Client: The target is a type II toxin-antitoxin system RelE family toxin from Roseobacteraceae: MKFEILFRSAAMKQFQALSKTDQRLVAAKIDKLGEDASPAGSKKLKGHDSLWRIRSGSLRVVYLQPDSEGRIFILKIGNRGRIYRNL

The starting nanobody, numbered sequentially: QVQLVESGGGLVQAGGSLRLSCGASGTTALIQTAGWYRQASGKQRELVASISYFGSTRYADSVKGRFTISRDNAKNTVYLQMNSLKPEDTAVYYCKAFLLIGDVNYEYWGQGTQVTVSS

The predicted pose of the binder on its target:
């Protein structure tokens, strides 16, 4: 595990509100960021420094690329229509 | 006063087992990524094992197959099961964890718990 994964408040709340099935699938995707911060299917968000997203089915996970101490912050988890608001 | 509180250290014969626990006190914030570190007398502190919020684990080579890090998020607790203990495992063991307080992830360290393995 190259990177430590940390949740911001919104993402933690959004994760906890997911079904157990979605939690398991999203968790597997997020854990892979600990080895590769730009996995296949990841995308940098236009107009934002260091913001990227990965997908898990209809869900998106918005995160920051690693900081200088090797930490990846998970900012938001949700459906594509709502997740990009207030970025 | 937010603290990480370790327990479970002690004196044990070589080949024995101990289970360390680490919980947060003074907060209801969930432990995120966490780890166990150890420091033997006269040596630098080293990573023993780490665990993500989801349960993904990493181990130092010297403890692979003998130690197991785990967590119980319902109890907000992180564990280190130490089996087949050797005299070279003698050290002070520290819990490190990130706690999300407000919208900031703070790094905390426990006070340490002594593990002594006699031959």
């Amino acid at each position: 595990m190259k990177f430590e994964i940390l949740f911001r408040s919104a993402a933690m709340k959004q994760f906890q509100a997911l079904s157990k099935t979605d939690q398991r699938l999203v968790a597997a995707k997020i854990d892979k960021l600990g080895e590769d911060a730009s996995p296949a299917g990841s995308k940098k968000l236009k107009g934002h420094d260091s913001l990227w997203r990965i997908r898990s089915g209809s869900l998106r996970v918005v995160y920051l690329q690693p900081d200088s101490e090797g930490r990846i912050f998970i900012l938001k988890i949700g459906n594509r229509g709502r997740i990009y608001r207030n970025l | 006063q937010v603290q990480l509180v370790e327990s479970g250290g002690g004196l044990v014969q070589a080949g024995g087992s101990l289970r360390l626990s680490c919980g947060a006190s003074g907060t209801t914030a969930l432990i995120q990524t966490a780890g166990w570190y150890r420091q033997a007398s006269g040596k630098q502190r080293e990573l023993v094992a780490s665990i993500s919020y989801f349960g993904s684990t990493r181990y130092a080579d010297s403890v692979k197959g003998r130690f197991t890090i785990s967590r119980d998020n319902a109890k907000n607790t992180v564990y280190l099961q130490m089996n087949s203990l050797k005299p070279e495992d003698t050290a002070v063991y520290y819990c490190k964890a990130f706690l999300l307080i407000g919208d900031v992830n703070y790094e905390y360290w426990g006070q340490g718990t002594q593990v002594t393995v006699s031959s």

Consultant: Every structure and outcome here is a computed prediction, untested by experiment.

Client: What do Q32E, R58Y and F98W do to the nanobody?

Consultant: Computed binding goes up, making this the working design. In CDR3, Trp98 keeps phenylalanine's packing against the target's Leu6 and Arg71, while its ring NH can supply the new hydrogen bond to Glu4. Glu32 in CDR1 retains a hydrogen bond to the target's Phe7 backbone, and Tyr58 in CDR2 only grazes the target's Met1. Their separate contributions are unknown.

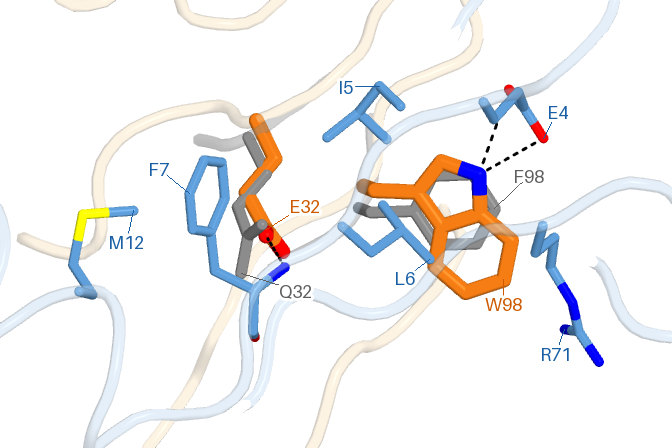
F98W and Q32E near target Glu4, Leu6, Phe7 and Arg71, with old side chains gray, new ones orange and target residues blue. Each close-up shows one of several predicted models, with close polar atoms joined by dashes; some don't hold up in repeat predictions, and the text doesn't count them.

Client: And S52T, F54I and S56T, in CDR2?

Consultant: They are predicted to be severely damaging. Positions 52 and 56 lose their hydrogen bonds to the target's helical Asp31. Phe54 lies against the target's Phe7, Phe15, Ala27, Ile30 and Asp31, whereas the smaller isoleucine misses the last two, probably underfilling this largely hydrophobic patch.

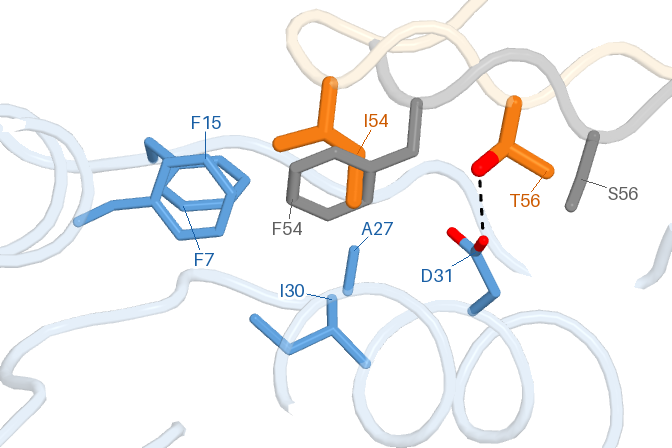
F54I and S56T beside target Phe7, Phe15, Ala27, Ile30 and Asp31.

Client: How about S52Y with W98K?

Consultant: Computed binding goes down. Tyr52 trades the hydrogen bond to target Asp31 for contacts with Met1 and Ile5. Lys98 forms a salt bridge with target Glu4 but gives up Leu6 and Arg71, suggesting that charge pairing may not replace a broad ring.

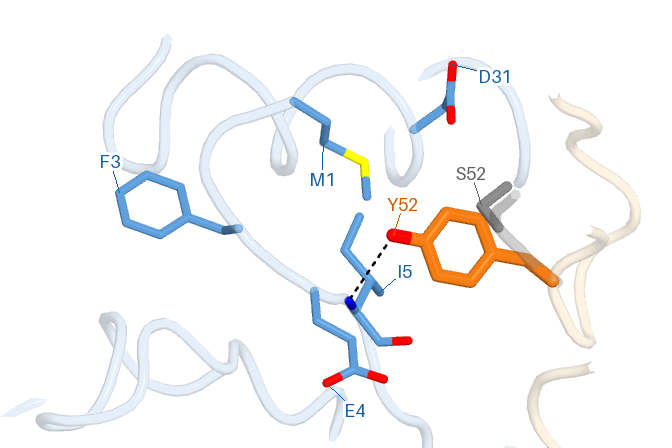
S52Y among target Met1, Ile5 and Asp31.

Client: What follows from E32P and Y53H?

Consultant: A steep fall in computed binding. Proline has no hydrogen-bonding side chain, and position 32 loses its link to the target's Phe7 backbone. His53, smaller and more polar than tyrosine, only brushes the target's Phe7 and Met12.

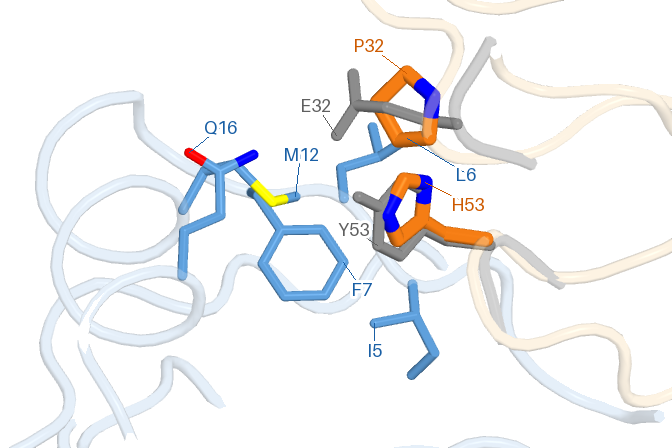
E32P and Y53H near target Leu6, Phe7 and Met12.

Client: S56N, L100R and D103S?

Consultant: This variant is predicted to be highly damaging. Arg100 adds hydrogen bonds to the target's Ser9 and Phe7 backbone, but the binder's Asn105 loses its own to that backbone. Ser103 drops the bond to target Ser9, and Asn56 the one to Asp31. The losses apparently outweigh the gains.

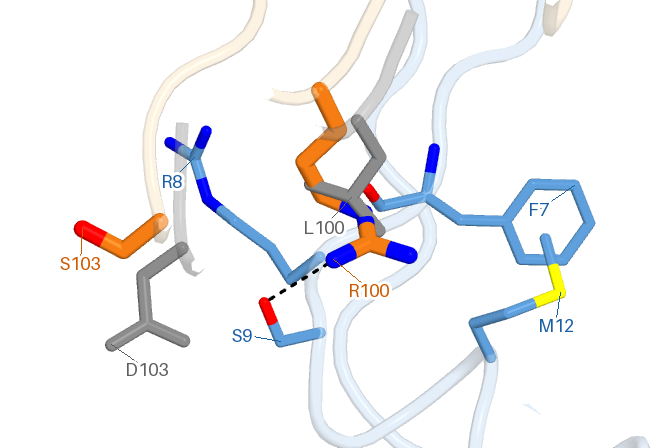
L100R and D103S around target Phe7, Arg8 and Ser9.

Client: What about S52T with Y53L?

Consultant: The pair is predicted to be advantageous and becomes the working design. Thr52 keeps serine's hydrogen bond to target Asp31 and adds packing, plausibly through its methyl group. Leu53 preserves tyrosine's hydrophobic contacts with target Phe7 and Met12. So the earlier setback involving S52T may have come from its companion substitutions.

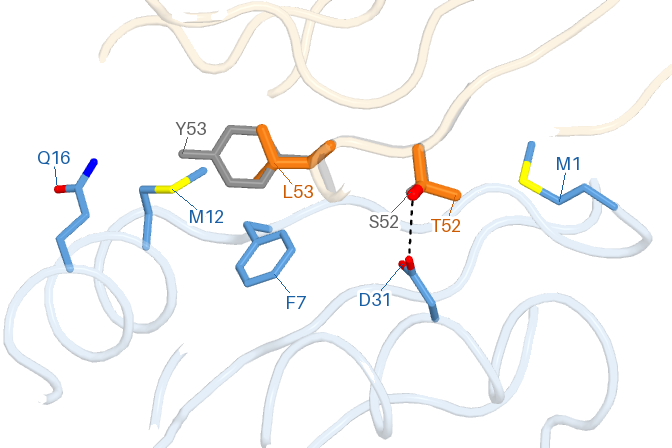
Y53L and S52T beside target Phe7, Met12 and Asp31.

Client: And T52L with Y58W?

Consultant: Tolerated, with computed binding about level, so the working design stays. Leu52 cannot hydrogen-bond through its side chain, but touches target Met1, Ile5 and Asp31. The binder's backbone at Gly55 and Ser56 now bonds to Asp31, perhaps compensating. Trp58 keeps tyrosine's contact with target Met1 but loses Glu35.

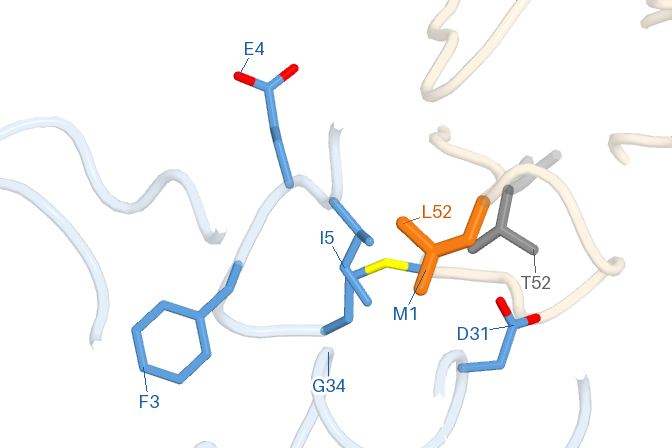
T52L near target Met1, Ile5 and Asp31.

Client: How do Y58L and W98A fare?

Consultant: Computed binding goes down sharply. Leu58 scarcely reaches target Met1 and leaves Glu35. Alanine is too short to cover the target's strand residues Glu4, Leu6 and Arg71 as tryptophan does, and the salt bridge from binder Lys96 to Glu4 disappears too.

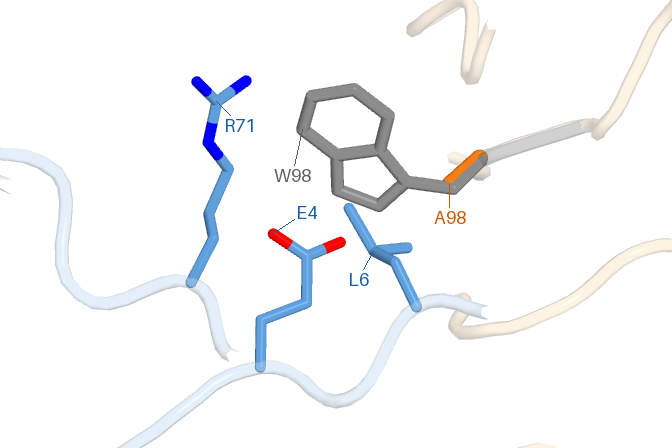
W98A opposite target Glu4, Leu6 and Arg71.

Client: S56L and D103E?

Consultant: They are predicted to be damaging. Glu103 keeps aspartate's hydrogen bond to target Ser9. The likelier cause is Leu56, which rests against the target's acidic Asp31 with no polar interaction to replace serine's hydrogen bond.

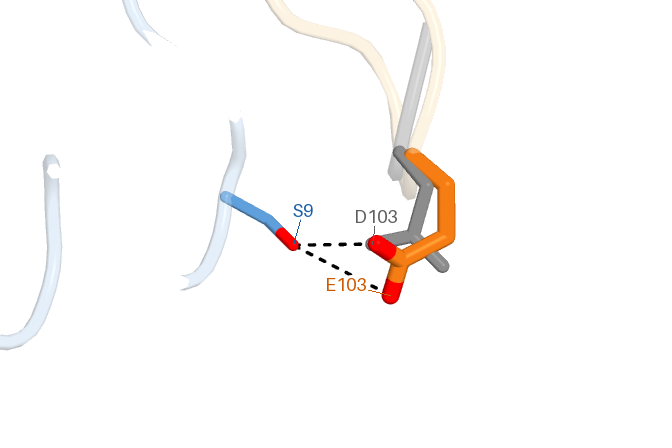
D103E beside target Ser9.

Client: What happens with Y58K and W98F?

Consultant: Down goes computed binding. Phe98 still covers target Glu4, Leu6 and Arg71, but without the hydrogen bond to Glu4. Lys58, despite its charge, makes no salt bridge with target Glu35 and loses most of tyrosine's packing on Met1.

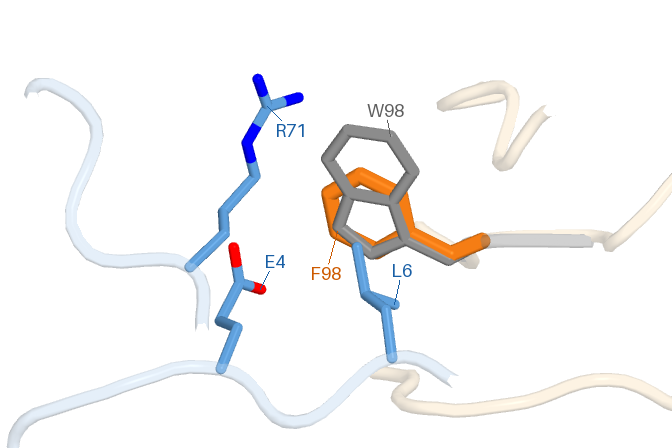
W98F against target Glu4, Leu6 and Arg71.

Client: And L30I with W98Y?

Consultant: These are predicted to be tolerated, with no clear change, and are not carried forward. Binder position 30 has no stable contact either way. Tyr98 covers target Glu4, Leu6 and Arg71 without tryptophan's hydrogen bond, which suggests that a large ring matters more than that bond.

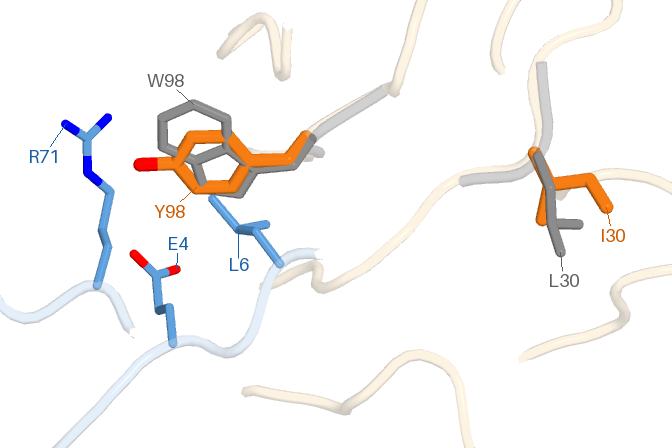
W98Y and L30I, with target Glu4, Leu6 and Arg71.

Client: What do T33V and S56K bring?

Consultant: Computed binding goes up, and both join the working design. Lys56 exchanges serine's hydrogen bond to target Asp31 for a salt bridge with Glu35 on the same helix, while still packing against Asp31. The binder's Tyr58 also gains a hydrogen bond to Glu35. Val33 gives up threonine's bond to the target's Ile5 backbone but adds hydrophobic contact with Met1. Either substitution could drive the gain.

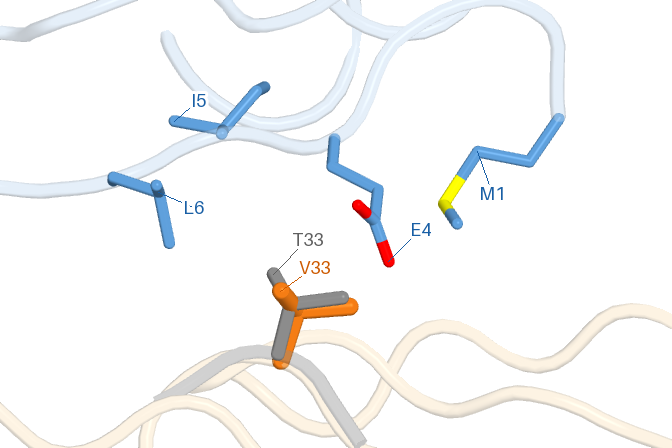
T33V near target Met1, Glu4 and Ile5.

Client: K96Y and N105Y, in CDR3?

Consultant: Heavily damaging in the prediction. No reliable binding arrangement emerges, so the new contacts are unknown. The variant removes Lys96's salt bridge with target Glu4 and replaces Asn105, which touches target Leu6 and hydrogen-bonds to the Phe7 backbone. Both may be anchors.

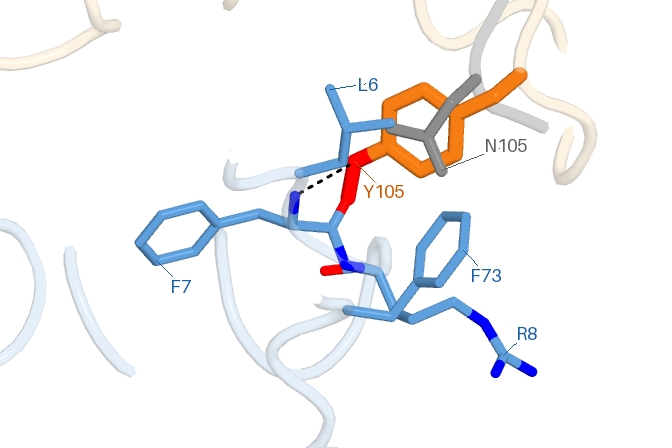
N105Y with target Leu6, Phe7 and Phe73.

Client: How about L53V, Y58R and N105I?

Consultant: Computed binding drops steeply, and the model cannot place the nanobody with confidence. Valine shortens the side chain facing target Phe7 and Met12, arginine replaces the ring on Met1 and Glu35, and isoleucine lacks asparagine's amide. Replacing Asn105 is common to both unplaced variants, which is suggestive but not proof.

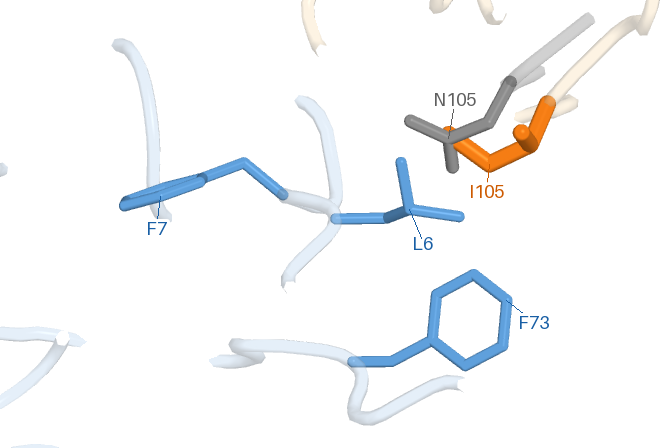
N105I with target Leu6, Phe7 and Phe73.

Client: I31M, V33P and L53F?

Consultant: The combination is predicted to be damaging. Binder position 31 has no lasting contact before or after. Pro33 touches target Ile5 and Leu6 instead of valine's Met1 and Glu4, and may constrain CDR1. Phe53 keeps target Met12 but loses Phe7.

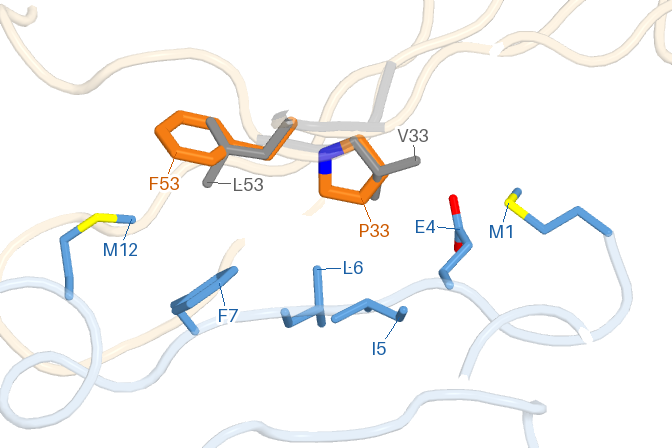
V33P and L53F near target Ile5, Leu6, Phe7 and Met12.

Client: What of L53I, F54Y and W98M?

Consultant: Computed binding goes far down. Tyr54 keeps phenylalanine's contacts and adds target Ile5, but Ile53 loses target Met12 and the binder's Thr52 comes away from Asp31. Flexible Met98 only skims target Glu4 and Leu6, again consistent with a preference for a ring there.

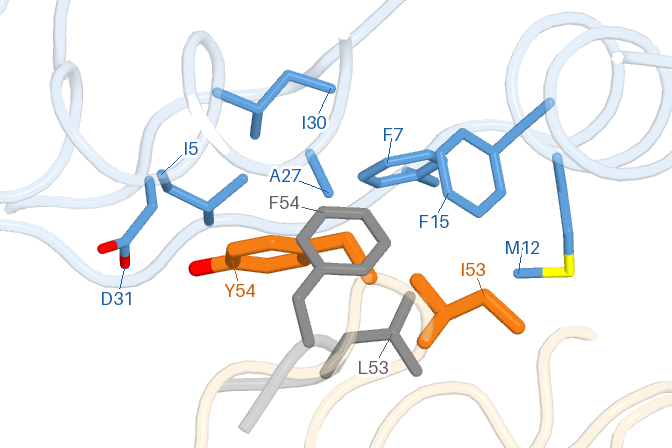
F54Y and L53I among target Ile5, Phe7, Met12, Phe15 and Asp31.

Client: And V33P with L53Y?

Consultant: Predicted to be damaging. Pro33 again shifts from target Met1 and Glu4 to Ile5 and Leu6, and Tyr53 holds Met12 without Phe7. Tyrosine reaches both in earlier designs, so proline may be responsible, though no variant isolates it.

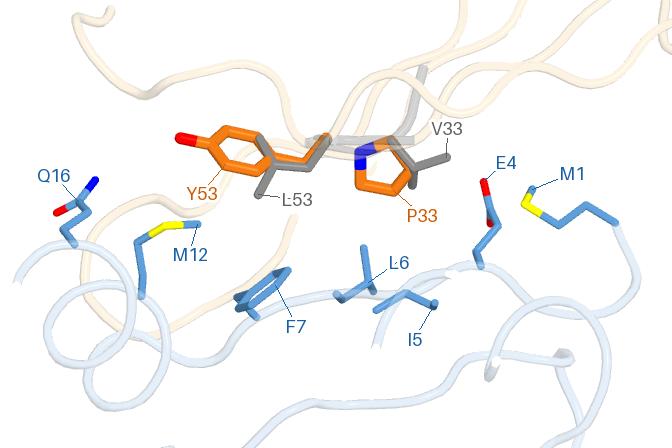
V33P and L53Y near target Ile5, Leu6, Phe7 and Met12.

Client: Which design comes out best overall?

Consultant: The working design carrying Q32E, T33V, S52T, Y53L, S56K, R58Y and F98W. Its computed binding is far above the start's, and its interface is confidently predicted.

Its sequence: QVQLVESGGGLVQAGGSLRLSCGASGTTALIEVAGWYRQASGKQRELVASITLFGKTYYADSVKGRFTISRDNAKNTVYLQMNSLKPEDTAVYYCKAWLLIGDVNYEYWGQGTQVTVSS

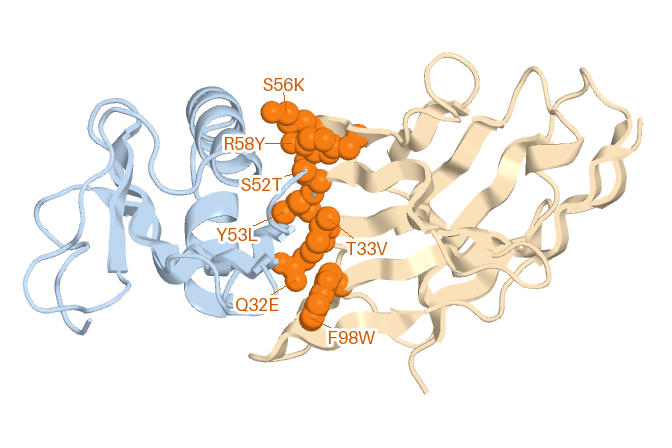
The whole final complex, with the target pale blue, the binder pale orange and side chains differing from the start as orange spheres.

Client: What does this target want from a binder?

Consultant: The predictions favor hydrophobic cover framed by polar anchors, though substitutions come in groups, so each preference is an inference. Binder Phe54 fills the patch around target Phe7, Phe15, Ala27 and Ile30, with Leu53 spanning Phe7 and Met12, and Val33 on Met1. Position 98 suits tryptophan or tyrosine over target Leu6 and Arg71, with Lys96 pairing with Glu4.

The target's Phe7 backbone takes hydrogen bonds from binder Glu32 and Asn105, while its Ser9 meets Leu100 and Asp103. Its acidic Asp31 and Glu35 suit a small hydroxyl at 52, lysine at 56 and tyrosine at 58, although leucine at 52 with tryptophan at 58 is tolerated.

The predictions argue against proline at 32 or 33, non-aromatic residues at 54, 58 or 98, leucine at 56, and replacing Lys96 or Asn105.